# Side-chain replacements in a nanobody against UPF0235 protein A2511_10715

A helical glutamine is the most distinctive residue of the site considered here, on the bacterial UPF0235 protein A2511_10715. The starting binder, a nanobody (VHH), surrounds it with both loop and framework side chains. All structures and all effects on binding described below come from calculation, and none has been measured.

Target sequence: MDCLHLEKDGSITILIYVQPRSSKTAIQGFHAGALKLCTTAPPVDGKANTAITQFIAKFFGIPKSGVTLKKGDQSRHKSFSLKGLTLDQAQAALAEI

Starting nanobody: QVQLQESGGGLVQAGGSLRLSCAASGSISEDSRMGWYRQAPGKQREFVAISGAFITAYAGSVKGRFTISRDNAKNTVYLQMNSLEPEDTAVYYCNVISASGNYWGQGTQVTVSA

Folding the sequences together gives this model.
């Protein structure tokens, strides 16, 4: 899975490509090896990062504190750290996308 | 702290069916991810089925034959396994990922004879 990377500390990095100004936050497949995620807010807005964090946490079933923005605070190309699940559990969540 | 109790495993002939159950102690939110994994001797644990807030997903090898369901009022997840094949023989593990942690059951043996 190109959008998921296991880190040395056991955390998982997920690559997100943000498509802004949509009617709702939702997954729309993949974009260049990243998970394509629609959002209602612009990608440079802190509200977008908060919404994406909440969506990711709920999608993987982990607490919000286990999801942390790593890169791309003001970019469509974002990466997040995931804690509280293993790589195979994260891959399983994406198996039907 | 969540404890998981699997049941429903056993010996079955190829083509048969089994239903696995996993009861969780304590409250499990509807947003928690519940699932089944399996491990055959000498192999790595593999994903079988998951049920989460937005998704239900199956491993390709079981799609169409296995059905995951959950009863949130009973804090229980089920795996209905139909058209079983010898290749389905494994220890099946229940898993719950929740706000409090990532929990695994002790496993239940499923053996499918030719």

Residues are numbered sequentially along each chain, without an antibody numbering scheme. The glutamine is target Q89, on a helix that also presents D88, A92 and A93 and leads into the C-terminal residues A95, E96 and I97. Another helix contributes F55, K58, F59 and F60, followed by a loop containing G61, I62 and P63.

In the starting model, the nanobody's CDR3 lies against target Q89 and I62, while CDR2 extends from the phenylalanine-rich helix to the C-terminus. Binder D31, R45 and K63 form salt bridges with target K58, D88 and E96, respectively. Each mutant is made from, and compared with, the best design so far, called the template.

## N95S

Replacing N95 in the binder's CDR3 with serine makes predicted affinity fall steeply. In the template, the asparagine hydrogen-bonds to target Q89, a natural pairing because each amide can both donate and accept. The mutant has no reliably modelled binding orientation, so its contacts cannot be described. Serine is polar but shorter, and may be unable to reach the glutamine. The template keeps N95.

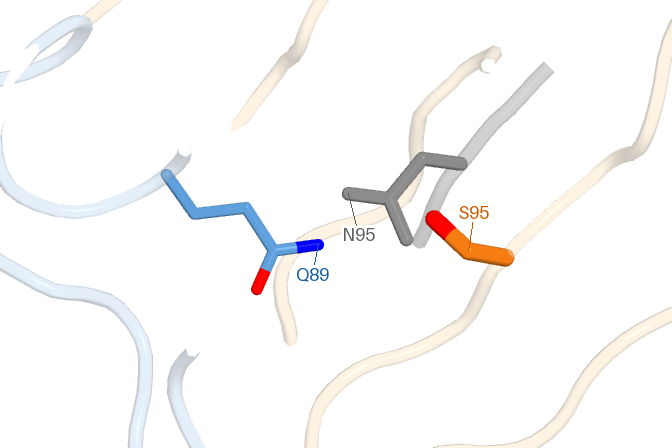
The N95S replacement beside target Q89, with the old side chain in gray, the new one in orange and the target in blue. In every panel, a dashed line is a polar contact in that particular model; the text counts only contacts that most of the models share.

## A57H

The CDR2 replacement A57H is strongly disfavored by the calculation. Binder A57 rests against target E96, next to the point where the backbone of binder Y58 hydrogen-bonds to the same glutamate. With histidine, the complex cannot be modelled with confidence. A plausible reading is that the chains approach closely enough here to admit a methyl group but not an imidazole ring. Alanine is retained.

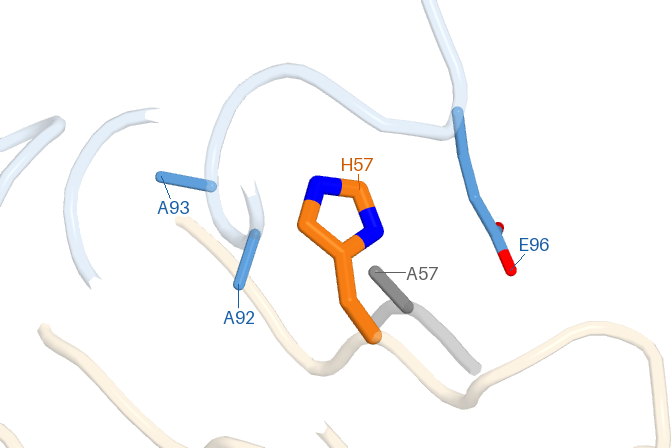
Binder position 57 in A57H, shown with target A92, A93 and E96.

## M34V

The M34V mutant, altered in CDR1, is predicted to bind better. Neither methionine nor valine makes persistent contact with the target, so the interface contacts do not explain the gain. This position usually points into the core of a nanobody, and a compact, β-branched side chain might influence how the neighboring loop sits, but that is conjecture. M34V becomes the template.

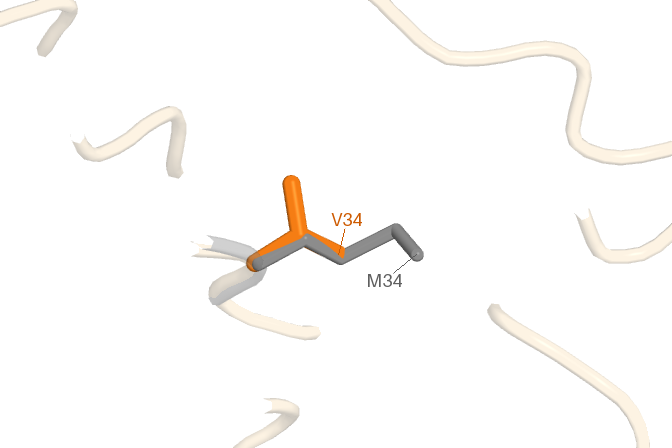
The M34V replacement in the binder, with no target residue near enough to be drawn.

## R33Q

Predicted affinity rises with R33Q, at the adjacent CDR1 position. The arginine lies against target Q89 and hydrogen-bonds to its backbone. Glutamine gives up those contacts and instead hydrogen-bonds to the backbone of target F60. Elsewhere, binder I97 gains contact with target G61, while binder I55 loses contact with target A93.

The arginine has no salt bridge to compensate for placing its charge among largely nonpolar residues. A shorter, neutral side chain may therefore fit better and let CDR3 settle against the target loop. The replacement is carried forward, giving the template R33Q/M34V.

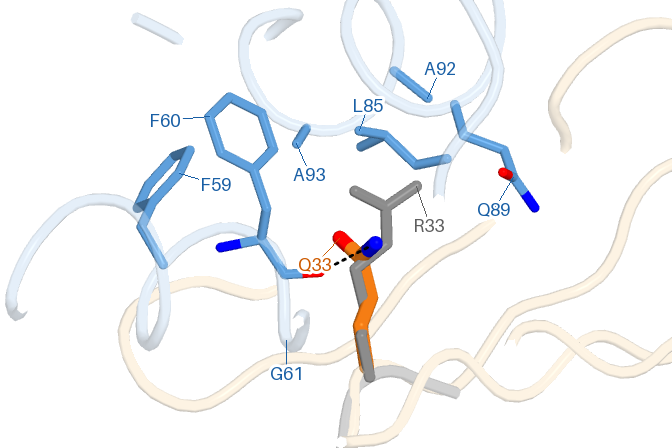
The R33Q replacement among target F59, F60, G61, L85, Q89, A92 and A93.

## A99M

A99M, in CDR3, leaves predicted binding essentially unchanged. Binder A99 only grazes target G61 and P63, whereas the longer methionine lies against the P63 ring. The added nonpolar contact brings no clear benefit, perhaps because it forms at the exposed rim of the interface, where a flexible side chain buries little surface. The template keeps alanine.

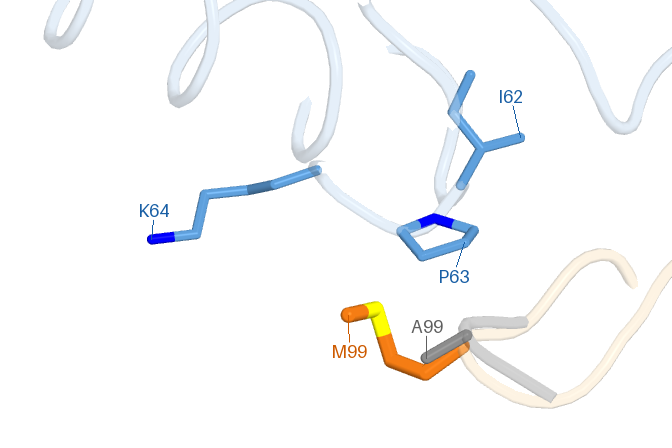
Binder position 99 in A99M, next to target I62, P63 and K64.

## N102L

The CDR3 mutant N102L is far inferior by the score. In the template, binder N102 hydrogen-bonds both to the backbone of target G84 and to Q89, linking a target loop with the adjoining helix. No dependable pose emerges for the mutant. Leucine is close to asparagine in size and shape but has no hydrogen-bonding groups in its side chain, which suggests that this position needs polarity and that filling the space is not enough. N102 stays.

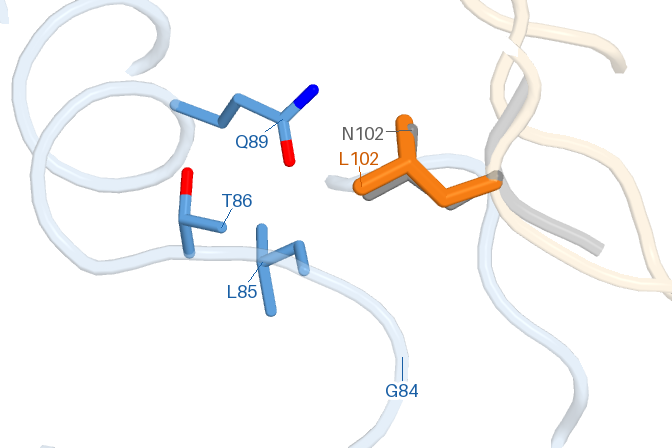
The N102L mutant superimposed on the template's pose, with target G84, L85, T86 and Q89.

## A99S

The calculation is indifferent to A99S. Like the alanine it replaces, the binder's serine only brushes target G61 and P63, and its hydroxyl finds no steady partner on the target. Together with the methionine result, this suggests that the position is exposed enough to accept either polar or nonpolar groups. The template is unchanged.

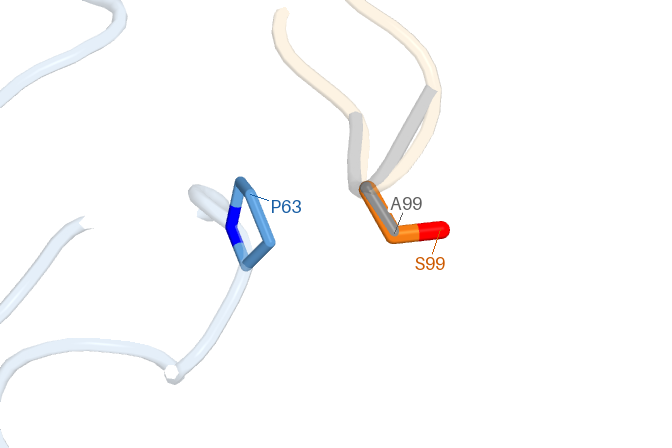
The A99S replacement near target P63.

## I55R

I55R, in CDR2, is favored by the calculation. Binder I55 lies against target F59. Arginine preserves that contact, extends to the target's terminal I97, and hydrogen-bonds to the backbone of target A93 and A95. Nearby, binder A57 gains contact with target A95, and binder K63 now packs against its salt-bridge partner, target E96.

Both parts of the arginine appear to be useful. Its aliphatic stem can cover the phenylalanine much as isoleucine does, while its guanidinium group can donate to the carbonyl oxygens left exposed where a helix ends. The contrast with position 33 suggests that the value of an arginine depends on the partners within reach of its tip. The template becomes R33Q/M34V/I55R.

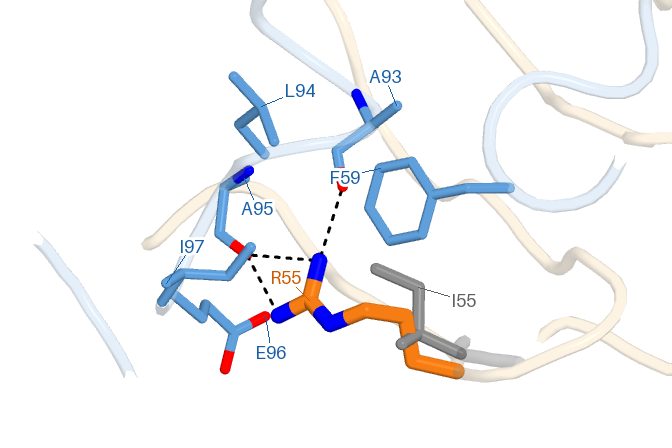
The I55R replacement in the binder, alongside target F59, A93, L94, A95, E96 and I97.

## Q33V

Q33V scores about level with the template. In this background, binder Q33 is modelled as packing against target F60, and valine contacts both F60 and G61. Since the valine side chain cannot hydrogen-bond, the bond seen when glutamine is first introduced is probably not essential. What the two residues share is that they are neutral, smaller than arginine and able to sit against F60. Glutamine remains in the template.

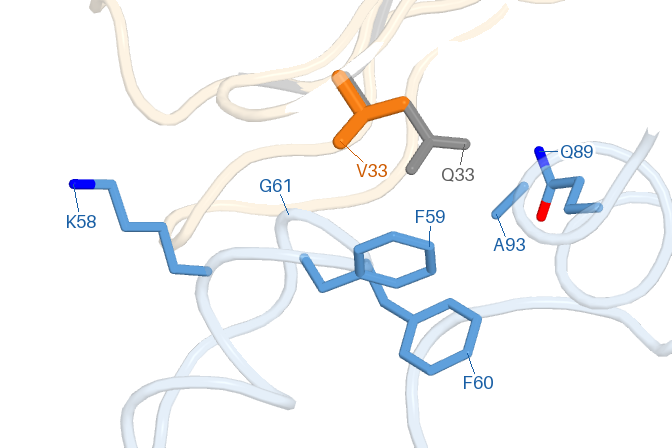
Binder position 33 in Q33V, with target K58, F59, F60, G61, Q89 and A93.

## I97V

Shortening the binder's CDR3 isoleucine, in I97V, has no clear effect on predicted affinity. Isoleucine fits against target G61, I62 and Q89. Valine makes only glancing contact with these residues and with F60, G84 and L85. At the same time, binder A99 forms a backbone-to-backbone hydrogen bond with target G61 and comes to rest on P63. The loop may shift enough to offset the missing carbon. Isoleucine is kept.

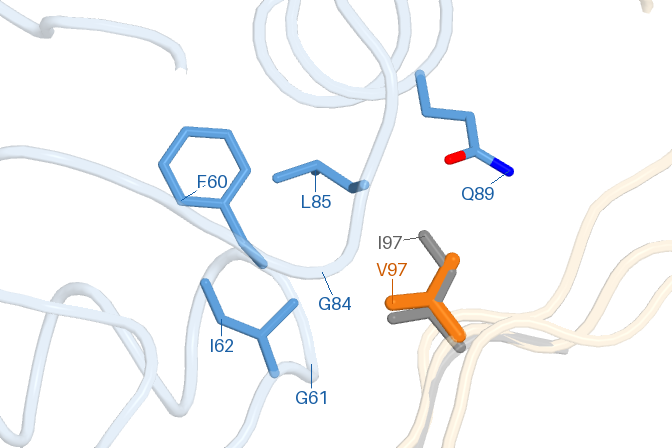
The binder's I97V replacement, surrounded by target F60, G61, I62, G84, L85 and Q89.

## I97N

With asparagine at the same position, I97N, the nanobody is predicted to bind much worse. The new side chain hydrogen-bonds to the backbone of target G84, but the packing against G61, I62 and Q89 is gone. Because valine is tolerated despite looser contacts, polarity seems a likelier cause than size. An amide must shed water to enter this largely nonpolar recess, and the new hydrogen bond apparently does not repay that cost. The template retains isoleucine.

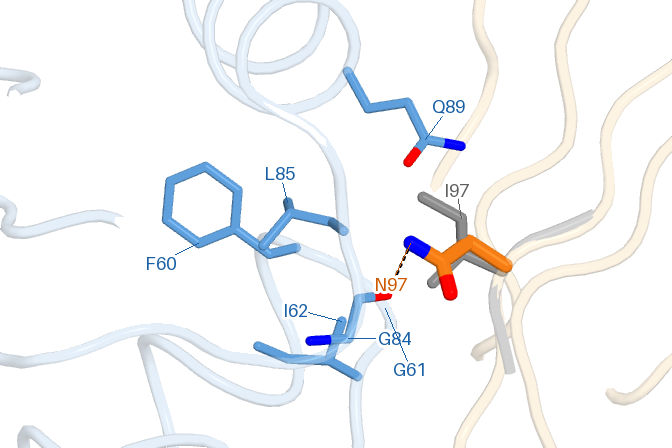
The binder's I97N replacement, shown with target F60, G61, I62, G84, L85 and Q89.

## R55G

Predicted affinity falls when the CDR2 side chain at position 55 is removed in R55G. The packing against target F59 and I97 disappears, as do the hydrogen bonds to the backbone of A93 and A95, and glycine only skims target E96. Binder K63 also stops packing against E96. The result supports a real contribution from arginine in the model, although it cannot separate the stem from the tip, and glycine may also loosen the loop. R55 is preserved.

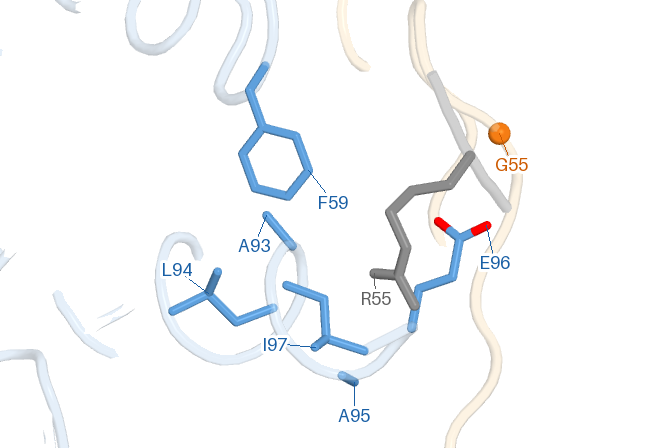
Binder position 55 in R55G, with target F59, A93, L94, A95, E96 and I97.

## N95Y

The calculation heavily disfavors N95Y. The asparagine that hydrogen-bonds to target Q89 gives way to a large aromatic side chain, and the mutant cannot be placed on the target with confidence. Tyrosine has a hydrogen-bonding hydroxyl, but carries it much farther from the backbone, and its ring may crowd the other binder residues around Q89. With both a shorter and a longer side chain faring poorly, the position seems to demand a precise geometry. Asparagine stays.

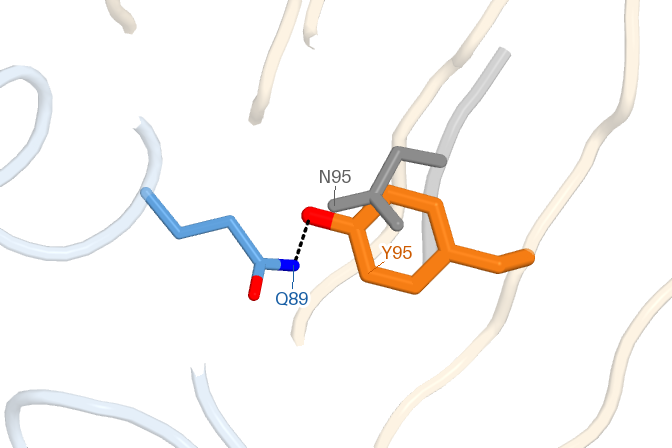
The N95Y replacement facing target Q89.

## F54D

The CDR2 mutant F54D is inferior by the score. Binder F54 covers a patch formed by target F55, K58 and F59, whereas aspartate keeps no lasting contact with the target. Binder D31 also loses its packing against K58. Although a lysine is nearby, the new carboxylate forms no steady salt bridge with it. The patch probably behaves as a nonpolar surface, made of aromatic rings and the lysine's hydrocarbon stem. The template keeps phenylalanine.

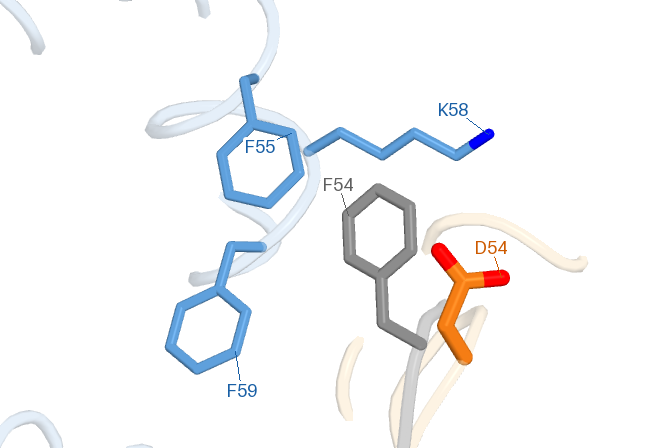
The F54D replacement opposite target F55, K58 and F59.

## A99E

A99E is predicted to bind about as well as the template. Where binder A99 makes only marginal contact with target G61 and P63, glutamate lies against P63, much as methionine does. It makes no salt bridge with the nearby target K64. Nonpolar, polar and acidic replacements thus all leave the outcome unchanged, as expected of a peripheral position. Alanine remains.

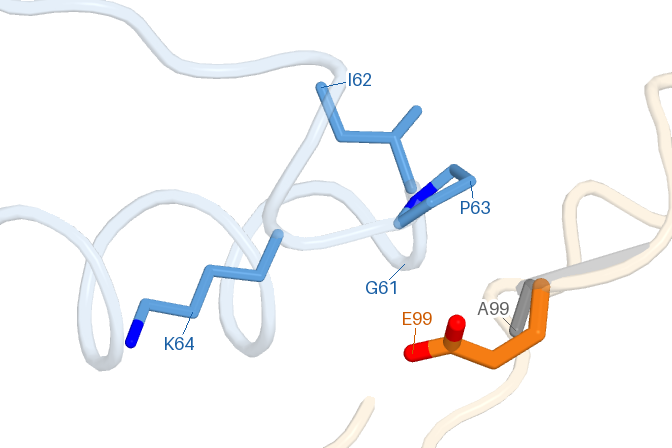
Binder position 99 in A99E, beside target G61, I62, P63 and K64.

## F54I

The score does not distinguish F54I from the template. The binder's isoleucine contacts the same target residues as phenylalanine, namely F55, K58 and F59, so nonpolar bulk appears sufficient without an aromatic ring. Binder D31 loses its packing against K58 here too, which makes that loss an unlikely explanation for the poorer result with aspartate. F54 is left in place.

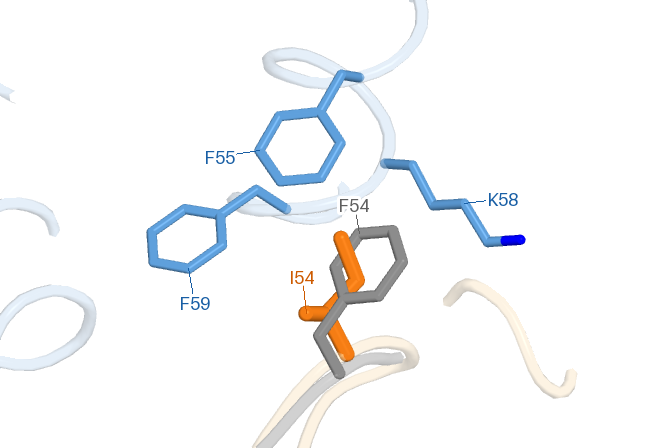
The F54I replacement against target F55, K58 and F59.

## N95D

Predicted affinity drops sharply with N95D. The template's N95 hydrogen-bonds to target Q89, while the mutant yields no trustworthy model of the complex. Aspartate nearly matches asparagine in shape, but it carries a charge and cannot donate a hydrogen bond. Taken with serine and tyrosine, this suggests that the position needs both the reach and the neutral amide of asparagine. The template is retained.

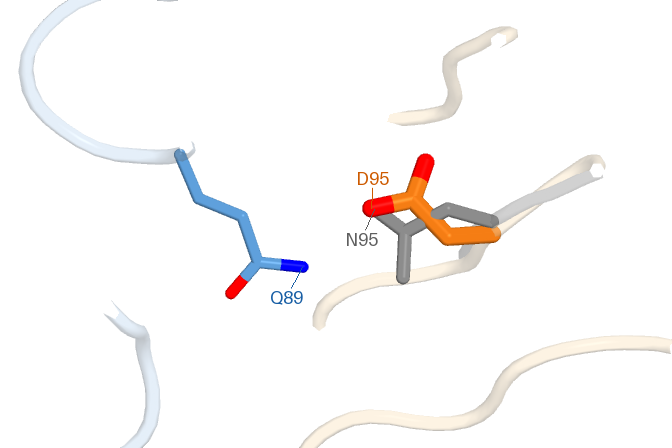
The N95D mutant overlaid on the template's pose, with target Q89.

## The resulting design

The best design overall is R33Q/M34V/I55R. It is predicted to bind far better than the starting nanobody, and its interface is modelled with confidence. The original salt bridges persist, and binder S98 makes a backbone-to-backbone hydrogen bond with target G61.

Final nanobody: QVQLQESGGGLVQAGGSLRLSCAASGSISEDSQVGWYRQAPGKQREFVAISGAFRTAYAGSVKGRFTISRDNAKNTVYLQMNSLEPEDTAVYYCNVISASGNYWGQGTQVTVSA

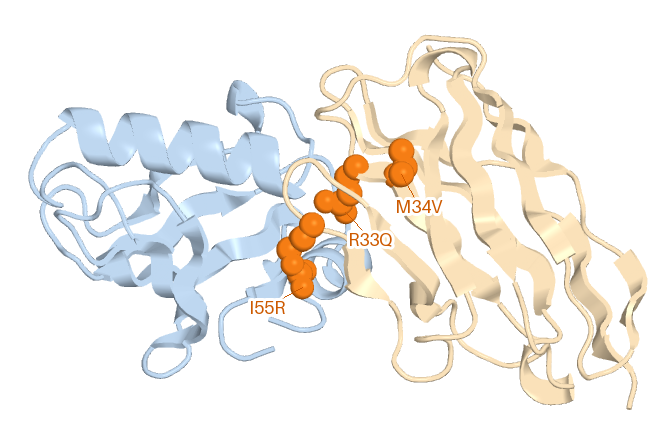
The whole final complex, with the target in pale blue, the binder in pale orange and the side chains that differ from the start as orange spheres.

## What the predictions favor at this site

The predictions favor asparagine at binder positions 95 and 102, where it hydrogen-bonds to target Q89 and, from 102, to the G84 backbone. Every replacement tried at these positions is strongly disfavored. Binder Y37 and W104 also flank Q89, but their contribution is untested, as is that of the salt bridges.

Nonpolar side chains are preferred at binder 97, where isoleucine or valine faces the target's G61 and I62, and at binder 54, where phenylalanine or isoleucine covers target F55, K58 and F59. Arginine is favored at binder 55, spanning target F59 and the backbone near the C-terminus. Position 33 does better with a smaller neutral residue against target F60, and valine at 34 helps for reasons the contacts do not reveal. Position 99 accepts varied chemistry without gain.

The calculations argue against altering either asparagine, putting polar or charged groups at 54 or 97, leaving arginine at 33, stripping the side chain from 55, or placing a bulky residue such as histidine at 57, where alanine sits close against target A95 and E96.